Researcher: The surface this binder covers is a mostly helical patch of a PIN domain-containing protein from Pseudomonadota, where leucines and alanines lie among charged side chains, with a strand along one edge.

The target sequence is: MGATRGMNRPRIVLDTNVLLSALLFQSGAVAWLRGSWQSGAFTPLISHDTAAELLRVLTYPKFRLSEDERQAVLADYLPWCETVIIPNPPPTIPQCRDAFDHPFLELAIAGRADALVTGDRDLLALTQEFPVPIVTPAQAGDMLGR

The starting design, a 91-residue minibinder, is: MSEKQKEELIDLLTDVLGELLELVQKNKEEAEKYWNLAKSFISHAVDIVGVMEKEGSEDPKEFIIKYLKEKAGDSEVLKELIEFAEKVLYR

Backbone model:
């Protein structure tokens, strides 16, 4: 009767662009993600390096967020995340064209993720040689029964 | 500011944020307090990068603390954040 482990809640890595799109835009292909992690439909994973990437991208002028907007955006995400410590040395990953993608691949392995969600074609192309499914947001929605 | 210095600054800011978020998770009785510190820190972290890029600095740890002290005034939240950040950055 009583389940003693939470194996029924998917563990998902969101790349920074998918995450920011879900947090900053009320409509679009990824808008459903925000309500889903807040309702516990999946557990988003984060590591030191992916958190650092998020802070770095938020310094880019194109977002032009006010202080209150930055606080609100991160408050709607970070409390639901599970923090994963990446081992040293980090997990072996396939070669990818952009070194900035390495932390997401490492997090997916180290965190025992059920999926890495991205719109990036270079990451999607790795799915055949990567032990964690790399999927689009639409595919992730199908996985979660949306 | 060089790309190496910017990355060092971002790593240091992330260290402070990470420790605050861990305390939110571990200390249910004080979770609201630590979450208020984390929100305050996030609000300043992006600005700290921008100001350091403009003004330059040789010591990112000292720059973070200096920035927060200049913003503190009589704010008890920022005074607490400064004490916490010093512990993390100079441990």
């Amino acid at each position: 009767m009583g389940a003693t482990r939470g194996m029924n809640r998917p563990r998902i890595v969101l790349d920074t662009n998918v995450l920011l799109s879900a947090l900053l835009f009320q409509s679009g292909a990824v808008a459903w993600l925000r309500g889903s992690w807040q309702s516990g439909a999946f557990t988003p994973l984060i590591s030191h390096d992916t958190a650092a990437e998020l802070l770095r991208v938020l310094t880019y002028p194109k977002f032009r967020l006010s202080e209150d907007e930055r606080q609100a955006v991160l408050a709607d995400y970070l409390p639901w995340c599970e923090t994963v410590i990446i081992p040293n040395p980090p997990p072996t990953i396939p070669q990818c064209r952009d070194a900035f993608d390495h932390p997401f691949l490492e997090l997916a392995i180290a965190g025992r993720a059920d999926a890495l969600v991205t719109g990036d074609r270079d990451l999607l192309a790795l799915t055949q040689e990567f032990p964690v499914p790399i999927v689009t947001p639409a595919q992730a929605g199908d996985m979660l029964g949306r | 500011m060089s790309e190496k210095q910017k990355e060092e600054l971002i790593d240091l800011l992330t260290d402070v944020l990470g420790e605050l978020l861990e305390l939110v998770q571990k200390n249910k009785e004080e979770a609201e307090k630590y979450w208020n510190l984390a929100k305050s820190f996030i609000s300043h972290a992006v600005d700290i990068v921008g100001v350091m890029e403009k003004e330059g600095s040789e010591d990112p740890k000292e720059f973070i603390i200096k920035y927060l002290k200049e913003k503190a005034g009589d704010s008890e939240v920022l005074k607490e954040l400064i004490e916490f950040a010093e512990k993390v950055l100079y441990r």

How should I read the comparisons?

Modeller: All structures and binding effects here are computed predictions, not experimental measurements. Each mutant is built on the working design, meaning the best so far, and compared with it. The binder meets the target through its first two helices.

Researcher: What does E7D do in helix 1?

Modeller: It is predicted to be neutral. Binder E7 lies against target R56 and forms a salt bridge with it. The shorter aspartate gives up the packing but keeps the charge pair, so the extra reach seems unnecessary. The working design keeps E7.

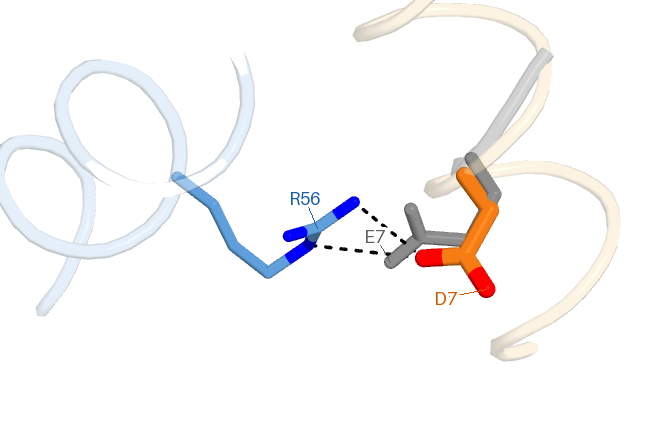
E7D beside target R56, with the old side chain in gray, the new one in orange and target residues in blue. The close-ups each come from a single predicted structure, whose polar contacts are dashed; the text counts only contacts that most of the models share.

Researcher: And K39F with S43D, in helix 2?

Modeller: Predicted binding is far weaker. Binder K39 and S43 originally rest against target Q71 and E67, respectively, and the mutant cannot be placed reliably. An aspartate near target E67 could be repelled, but its effect cannot be separated from the phenylalanine's.

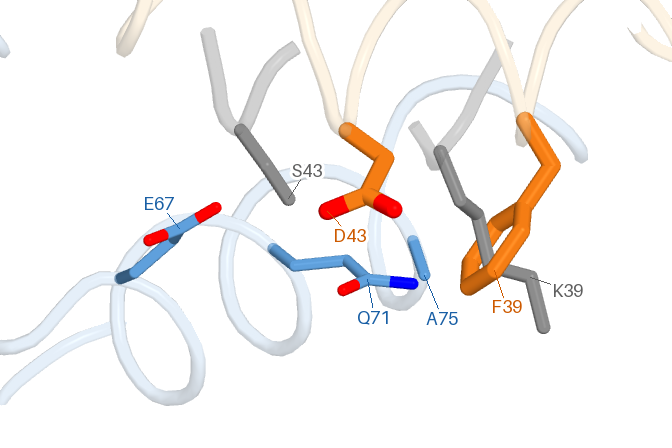
S43D and K39F with target E67, Q71 and A75.

Researcher: What about K39Q alone?

Modeller: That substitution is predicted to be tolerated, without a gain, so it is not kept. Glutamine only grazes target Q71, where lysine packs against it. Neither that contact nor the positive charge appears to contribute much.

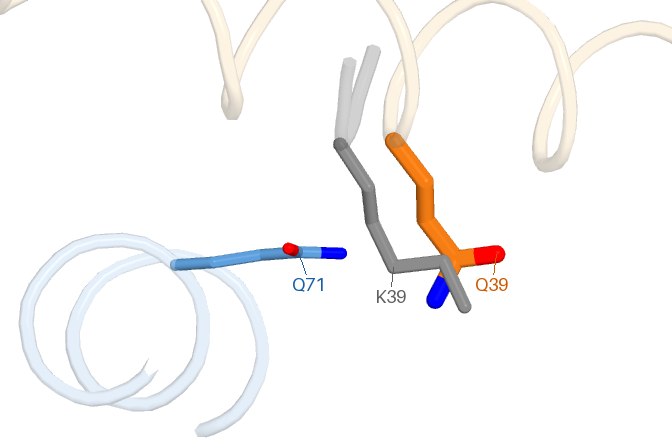
K39Q next to target Q71.

Researcher: How does K39N fare with V46W?

Modeller: The pair is predicted to be severely damaging. In the working design, binder K39 meets target Q71, while V46 nestles among target L58, T59 and R70. The mutant has no trustworthy bound arrangement. Tryptophan may be too bulky for the valine's place, though the asparagine could also contribute.

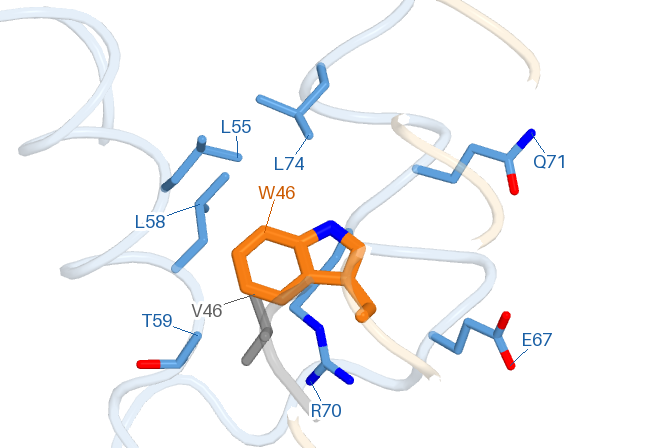
V46W amid target residues including L58, T59 and R70.

Researcher: What happens with T14Q and D47Q?

Modeller: Predicted affinity falls sharply. Binder T14, on helix 1, fits against target H48, A51 and A52. Binder D47, on helix 2, forms a salt bridge with target R70, despite the like charge of target E67 nearby. The new contacts are uncertain, but crowding by the alanines and loss of the charge pair are both plausible costs.

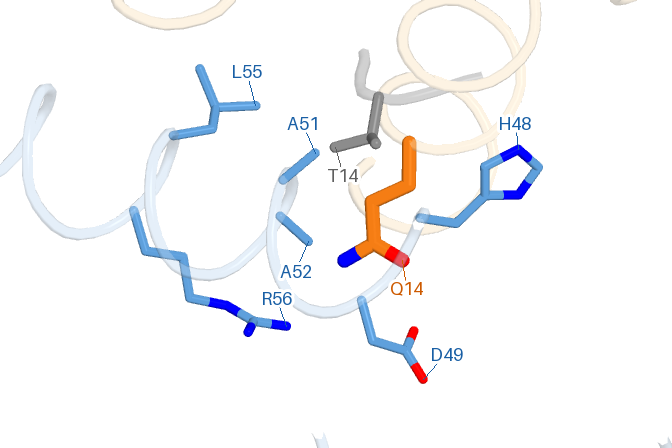
T14Q with nearby target residues, including H48, A51 and A52.

Researcher: Suppose we combine S43Y and D47Y.

Modeller: Together they are predicted to impair binding. Two large rings replace the binder serine beside target E67 and the aspartate paired with target R70. Tyrosine cannot supply that salt bridge, which may matter, but there is no dependable picture of where the rings go.

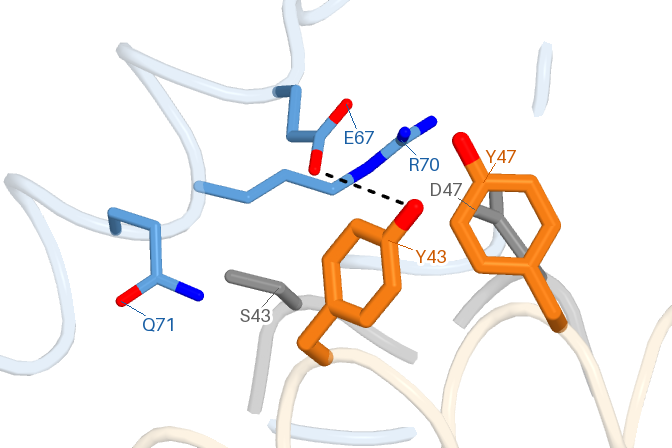
S43Y and D47Y with target E67, R70 and Q71.

Researcher: And S43N by itself?

Modeller: Predicted binding is essentially unchanged. Asparagine keeps the contact with target E67 and adds Q71, while binder A45 settles against target L55. These added contacts bring no clear advantage, so the starting sequence remains the working design.

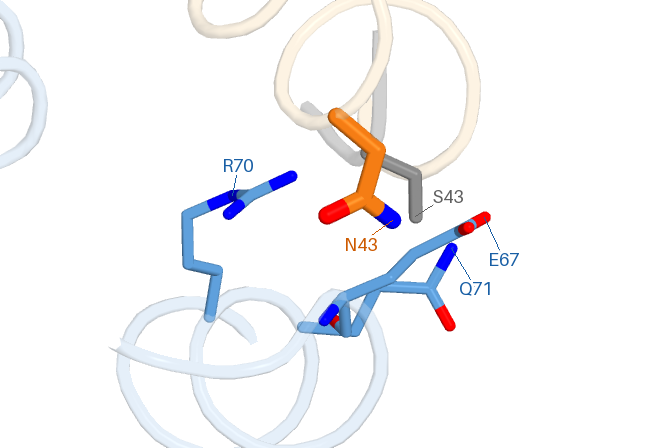
S43N near target E67, R70 and Q71.

Researcher: What does G18I do in helix 1?

Modeller: It is predicted to be strongly beneficial, and it joins the working design. Glycine makes no steady contact, whereas isoleucine reaches target H48, A51 and T83. Elsewhere, binder D11 gains a backbone hydrogen bond to target H48, binder L17 meets target L78, and binder E22 meets target T83. The hydrophobic side chain probably fills a space between the target's helix and strand, and replacing a flexible glycine may also steady the binder's helix.

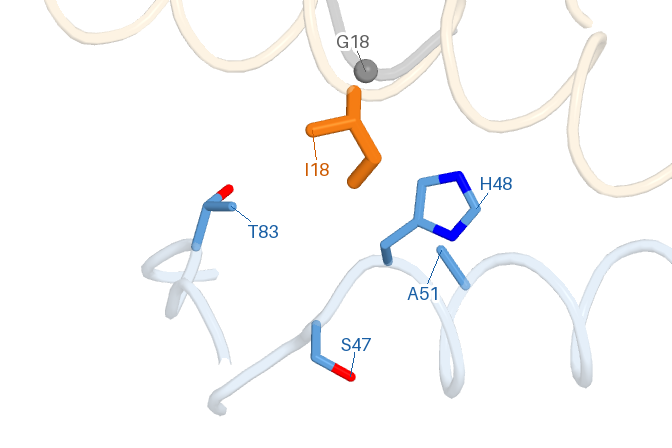
G18I with target S47, H48, A51 and T83.

Researcher: On that background, what about E7A with V46L?

Modeller: The combination is predicted to be neutral and is set aside. Alanine loses the salt bridge to target R56, while leucine keeps target L58 and R70 and trades T59 for L55. Binder K6 picks up target T59, and binder L13 leaves target L55. Either the salt bridge is dispensable or the other changes offset its loss.

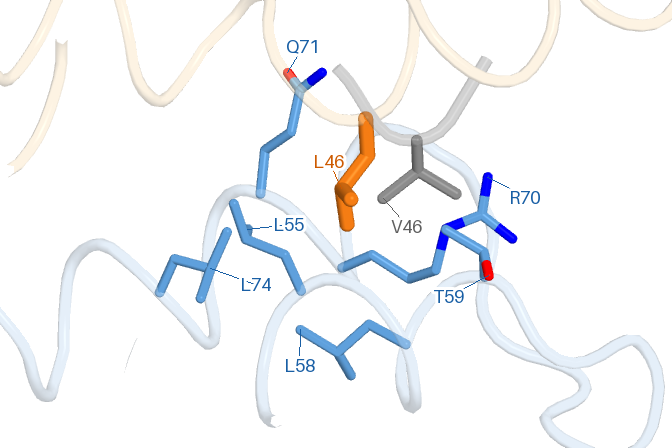
V46L among target residues including L55, L58, T59 and R70.

Researcher: How about I18Y and V49T?

Modeller: Predicted affinity holds about level, so I18 and V49 stay. Tyrosine retains the isoleucine's contacts, adds target I46 and S47, and hydrogen bonds to the backbone of target I46 and V84. Threonine, on helix 2, touches target T59 as valine does. However, binder D11 loses target H48 and binder L17 loses target L78, which may cancel the gains.

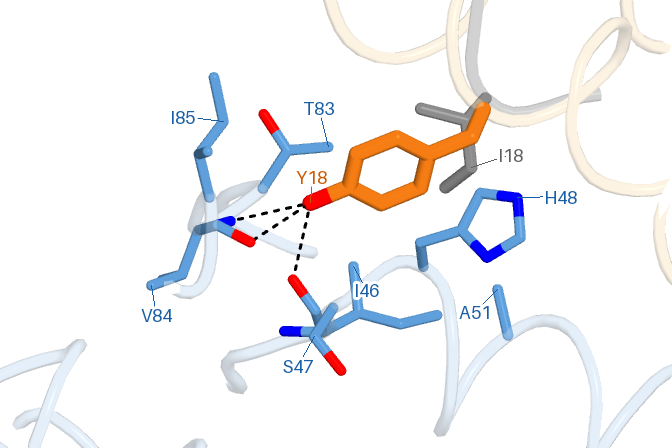
I18Y with target residues including I46, H48, T83 and V84.

Researcher: What comes of T14Y with K39R?

Modeller: This mutant is predicted to be highly deleterious, and its position on the target is unresolved. Binder K39 has no steady contact in the working design, while T14 sits against target H48, A51 and A52. That makes crowding by tyrosine the likelier cause, though it is not isolated.

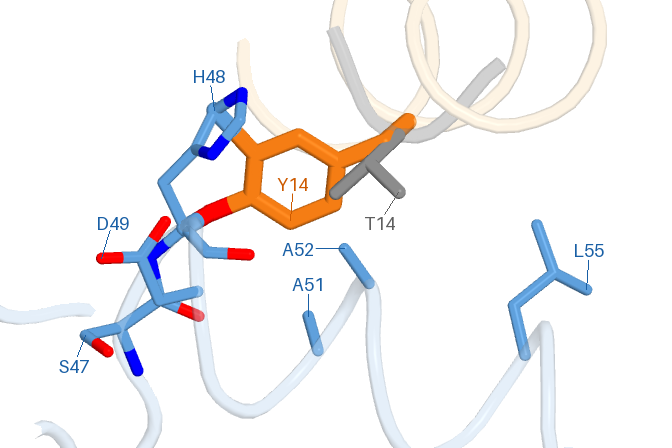
T14Y and the target segment around H48, A51 and A52.

Researcher: And E7D together with I42W?

Modeller: They are predicted to be tolerated, with no advantage to carry forward. Aspartate again keeps the salt bridge to target R56. On helix 2, tryptophan extends the isoleucine's contact with target L74 to L58 and V73, and hydrogen bonds to the backbone of target R70. Binder W35 and K39 also reach target L74, while binder L17 loses target L78. There seems to be room for a large ring here.

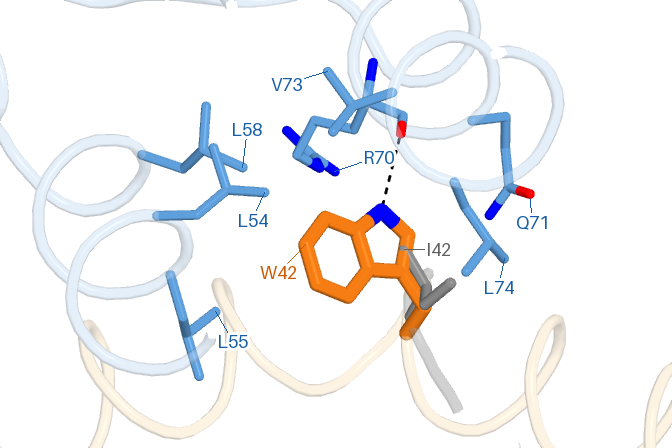
I42W among target residues including L58, R70, V73 and L74.

Researcher: What if T14Y is paired with W35T?

Modeller: Predicted binding is much weaker, with no reliable complex to inspect. The pair replaces the small binder threonine facing target H48, A51 and A52, and the helix 2 tryptophan lying on target A75 and P79. A second large loss involving T14Y points toward position 14, without clearing W35T.

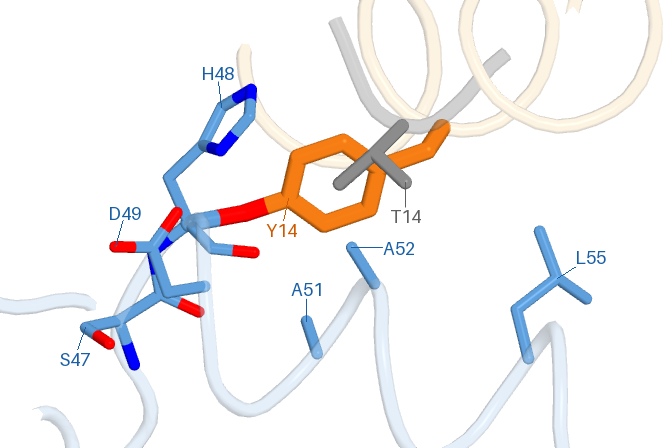
T14Y beside target residues including H48, A52 and L55.

Researcher: How do E7Y and L21Y fare, both on helix 1?

Modeller: They are predicted to impair binding severely. Binder Y7 still leans on target R56 but forms no salt bridge, and Y21 keeps the leucine's contact with target L78 while adding P79. These contacts do not explain so large a loss. Since the mutant containing E7A tolerates losing the bridge, a poor fit at position 21 is one possibility.

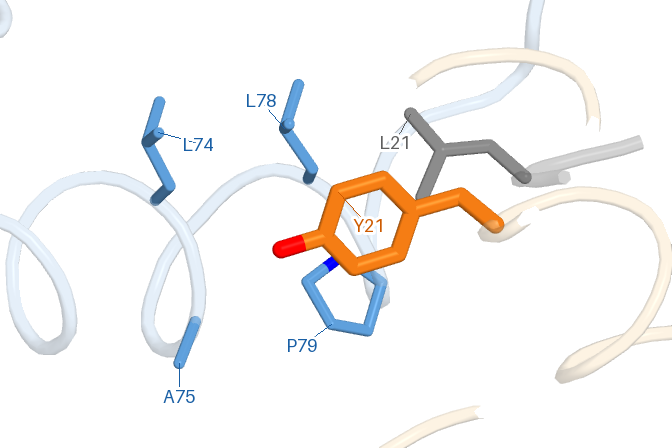
L21Y with target L74, A75, L78 and P79.

Researcher: What about the charge reversal D47K?

Modeller: Predicted affinity falls. The aspartate sits near target E67 and pairs with target R70, whereas lysine finds no lasting partner, and binder V46 loses target L58. I infer that attraction to the arginine outweighs repulsion from the glutamate in this design.

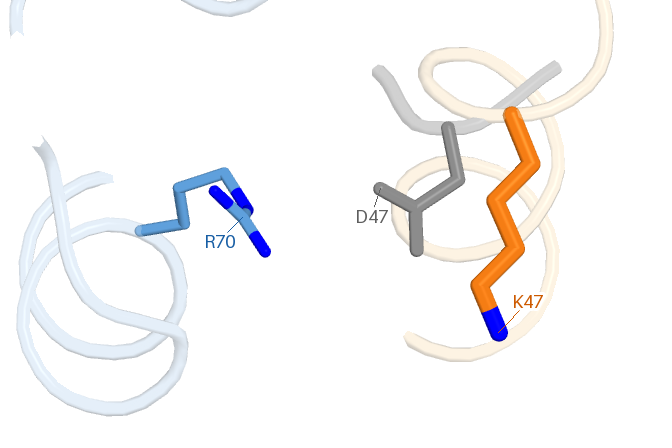
D47K beside target R70.

Researcher: What do E22L and A45I do?

Modeller: They are predicted to be advantageous, and both enter the working design. On helix 1, leucine keeps target T83 and adds I85. On helix 2, isoleucine packs against target L55, which alanine only brushes. Binder K6 gains a hydrogen bond to the backbone of target T59, binder Q25 meets target T83, binder I10 shifts from target R56 to L55, and binder D11 loses target H48. Better hydrophobic coverage is a reasonable explanation, though neither substitution can be credited alone.

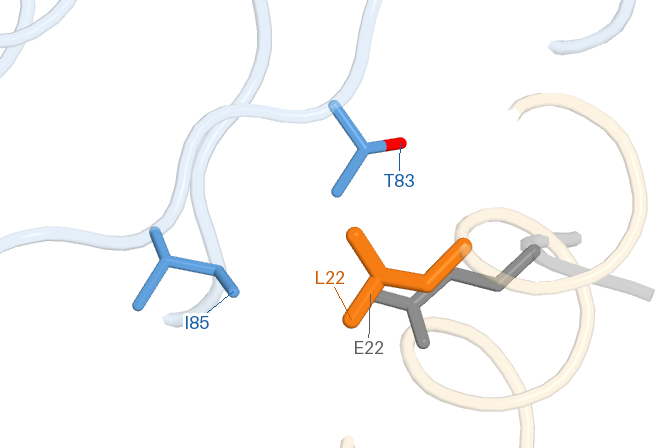
E22L with target T83 and I85.

Researcher: And T14M with V46D?

Modeller: That pair is predicted to be very damaging. Methionine keeps the threonine's contacts and adds target L55. Binder V46 now lies against target T59, R70 and Q71; aspartate there forms a salt bridge with R70 but approaches the negative E67. Binder K6 loses its hydrogen bond to target T59, binder V49 leaves that same residue, and binder I42 leaves target L78, although binder D11 regains its bond to target H48. Charge at a packing position, bulk at position 14, or both may unsettle the interface.

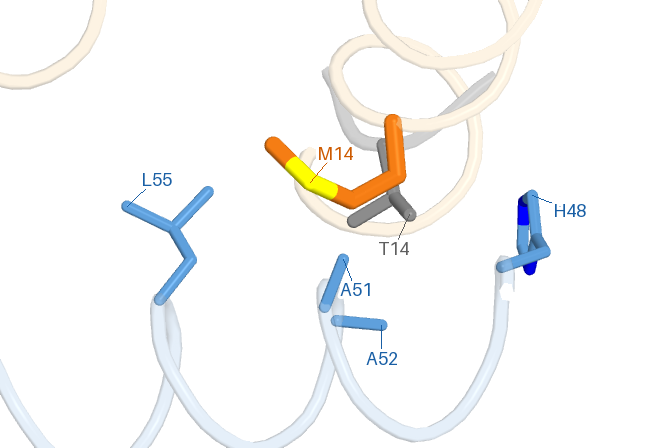
T14M with target H48, A51, A52 and L55.

Researcher: What happens with W35D and V46I?

Modeller: Predicted binding is stronger, and both are carried forward. Aspartate gives up the tryptophan's contact with target P79 and makes no steady replacement. Isoleucine keeps target R70 and Q71, leaves T59, and adds E67 and L74. Binder I42 also gains target P79, and binder I45 gains target L74. Helix 2 may sit more snugly, through either substitution or both.

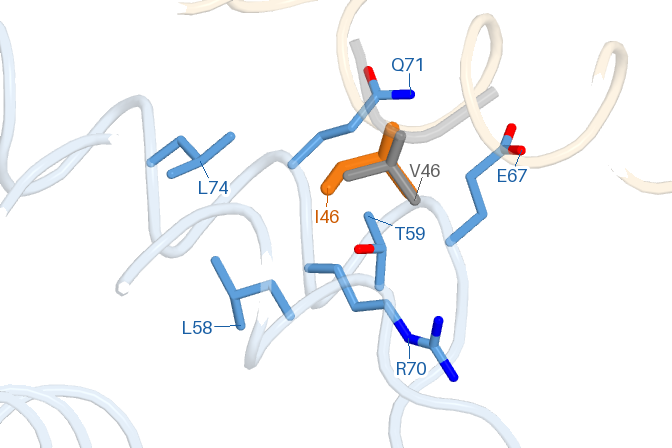
V46I among target residues including E67, R70, Q71 and L74.

Researcher: What does L22F do?

Modeller: It is predicted to be neutral, so leucine stays. Phenylalanine covers the same target residues, T83 and I85, and binder I18 gains contact with target A51. Leucine apparently provides enough hydrophobic surface already.

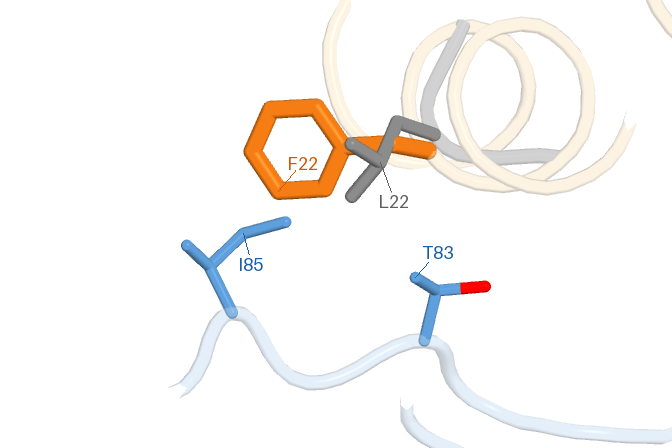
L22F next to target T83 and I85.

Researcher: Which design is best overall?

Modeller: The one carrying G18I, E22L, W35D, A45I and V46I. Its predicted binding is far stronger than that of the starting design, and its interface is modelled with confidence.

Its sequence is: MSEKQKEELIDLLTDVLIELLLLVQKNKEEAEKYDNLAKSFISHIIDIVGVMEKEGSEDPKEFIIKYLKEKAGDSEVLKELIEFAEKVLYR

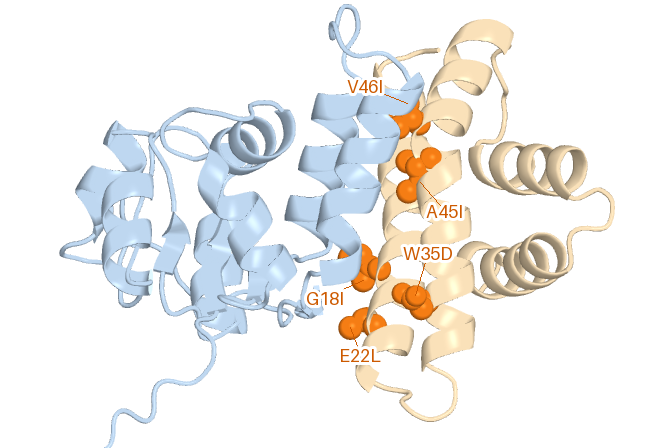
The whole final complex, with the target in pale blue, the binder in pale orange and side chains that differ from the start as orange spheres.

Researcher: So what does this target want from a binder?

Modeller: The predictions favor well-fitted hydrophobic side chains on both helices. The clearest case is binder position 18, where isoleucine against target H48 and T83 does far better than glycine. Leucine or phenylalanine suits position 22, over target T83 and I85. On helix 2, binder I42, I45 and I46 gather around target L74, with I45 also covering target L55. Position 42 appears to accept tryptophan, while position 46 is best kept to valine, leucine or isoleucine.

Among polar binder residues, the predictions favor keeping the small T14 against target H48, A51 and A52. They also prefer aspartate to lysine at position 47, although its salt bridge is absent from the final model. Binder K6, D15 and Q25 supply hydrogen bonds to target T59, H48 and T83, respectively, and positions 7, 39 and 43 accept modest polar changes.

They argue against reversing the charge at binder position 47 and, less certainly because the evidence comes from paired substitutions, against larger residues at 14, tryptophan or aspartate at 46, tyrosine at 21, and aspartate or tyrosine at 43.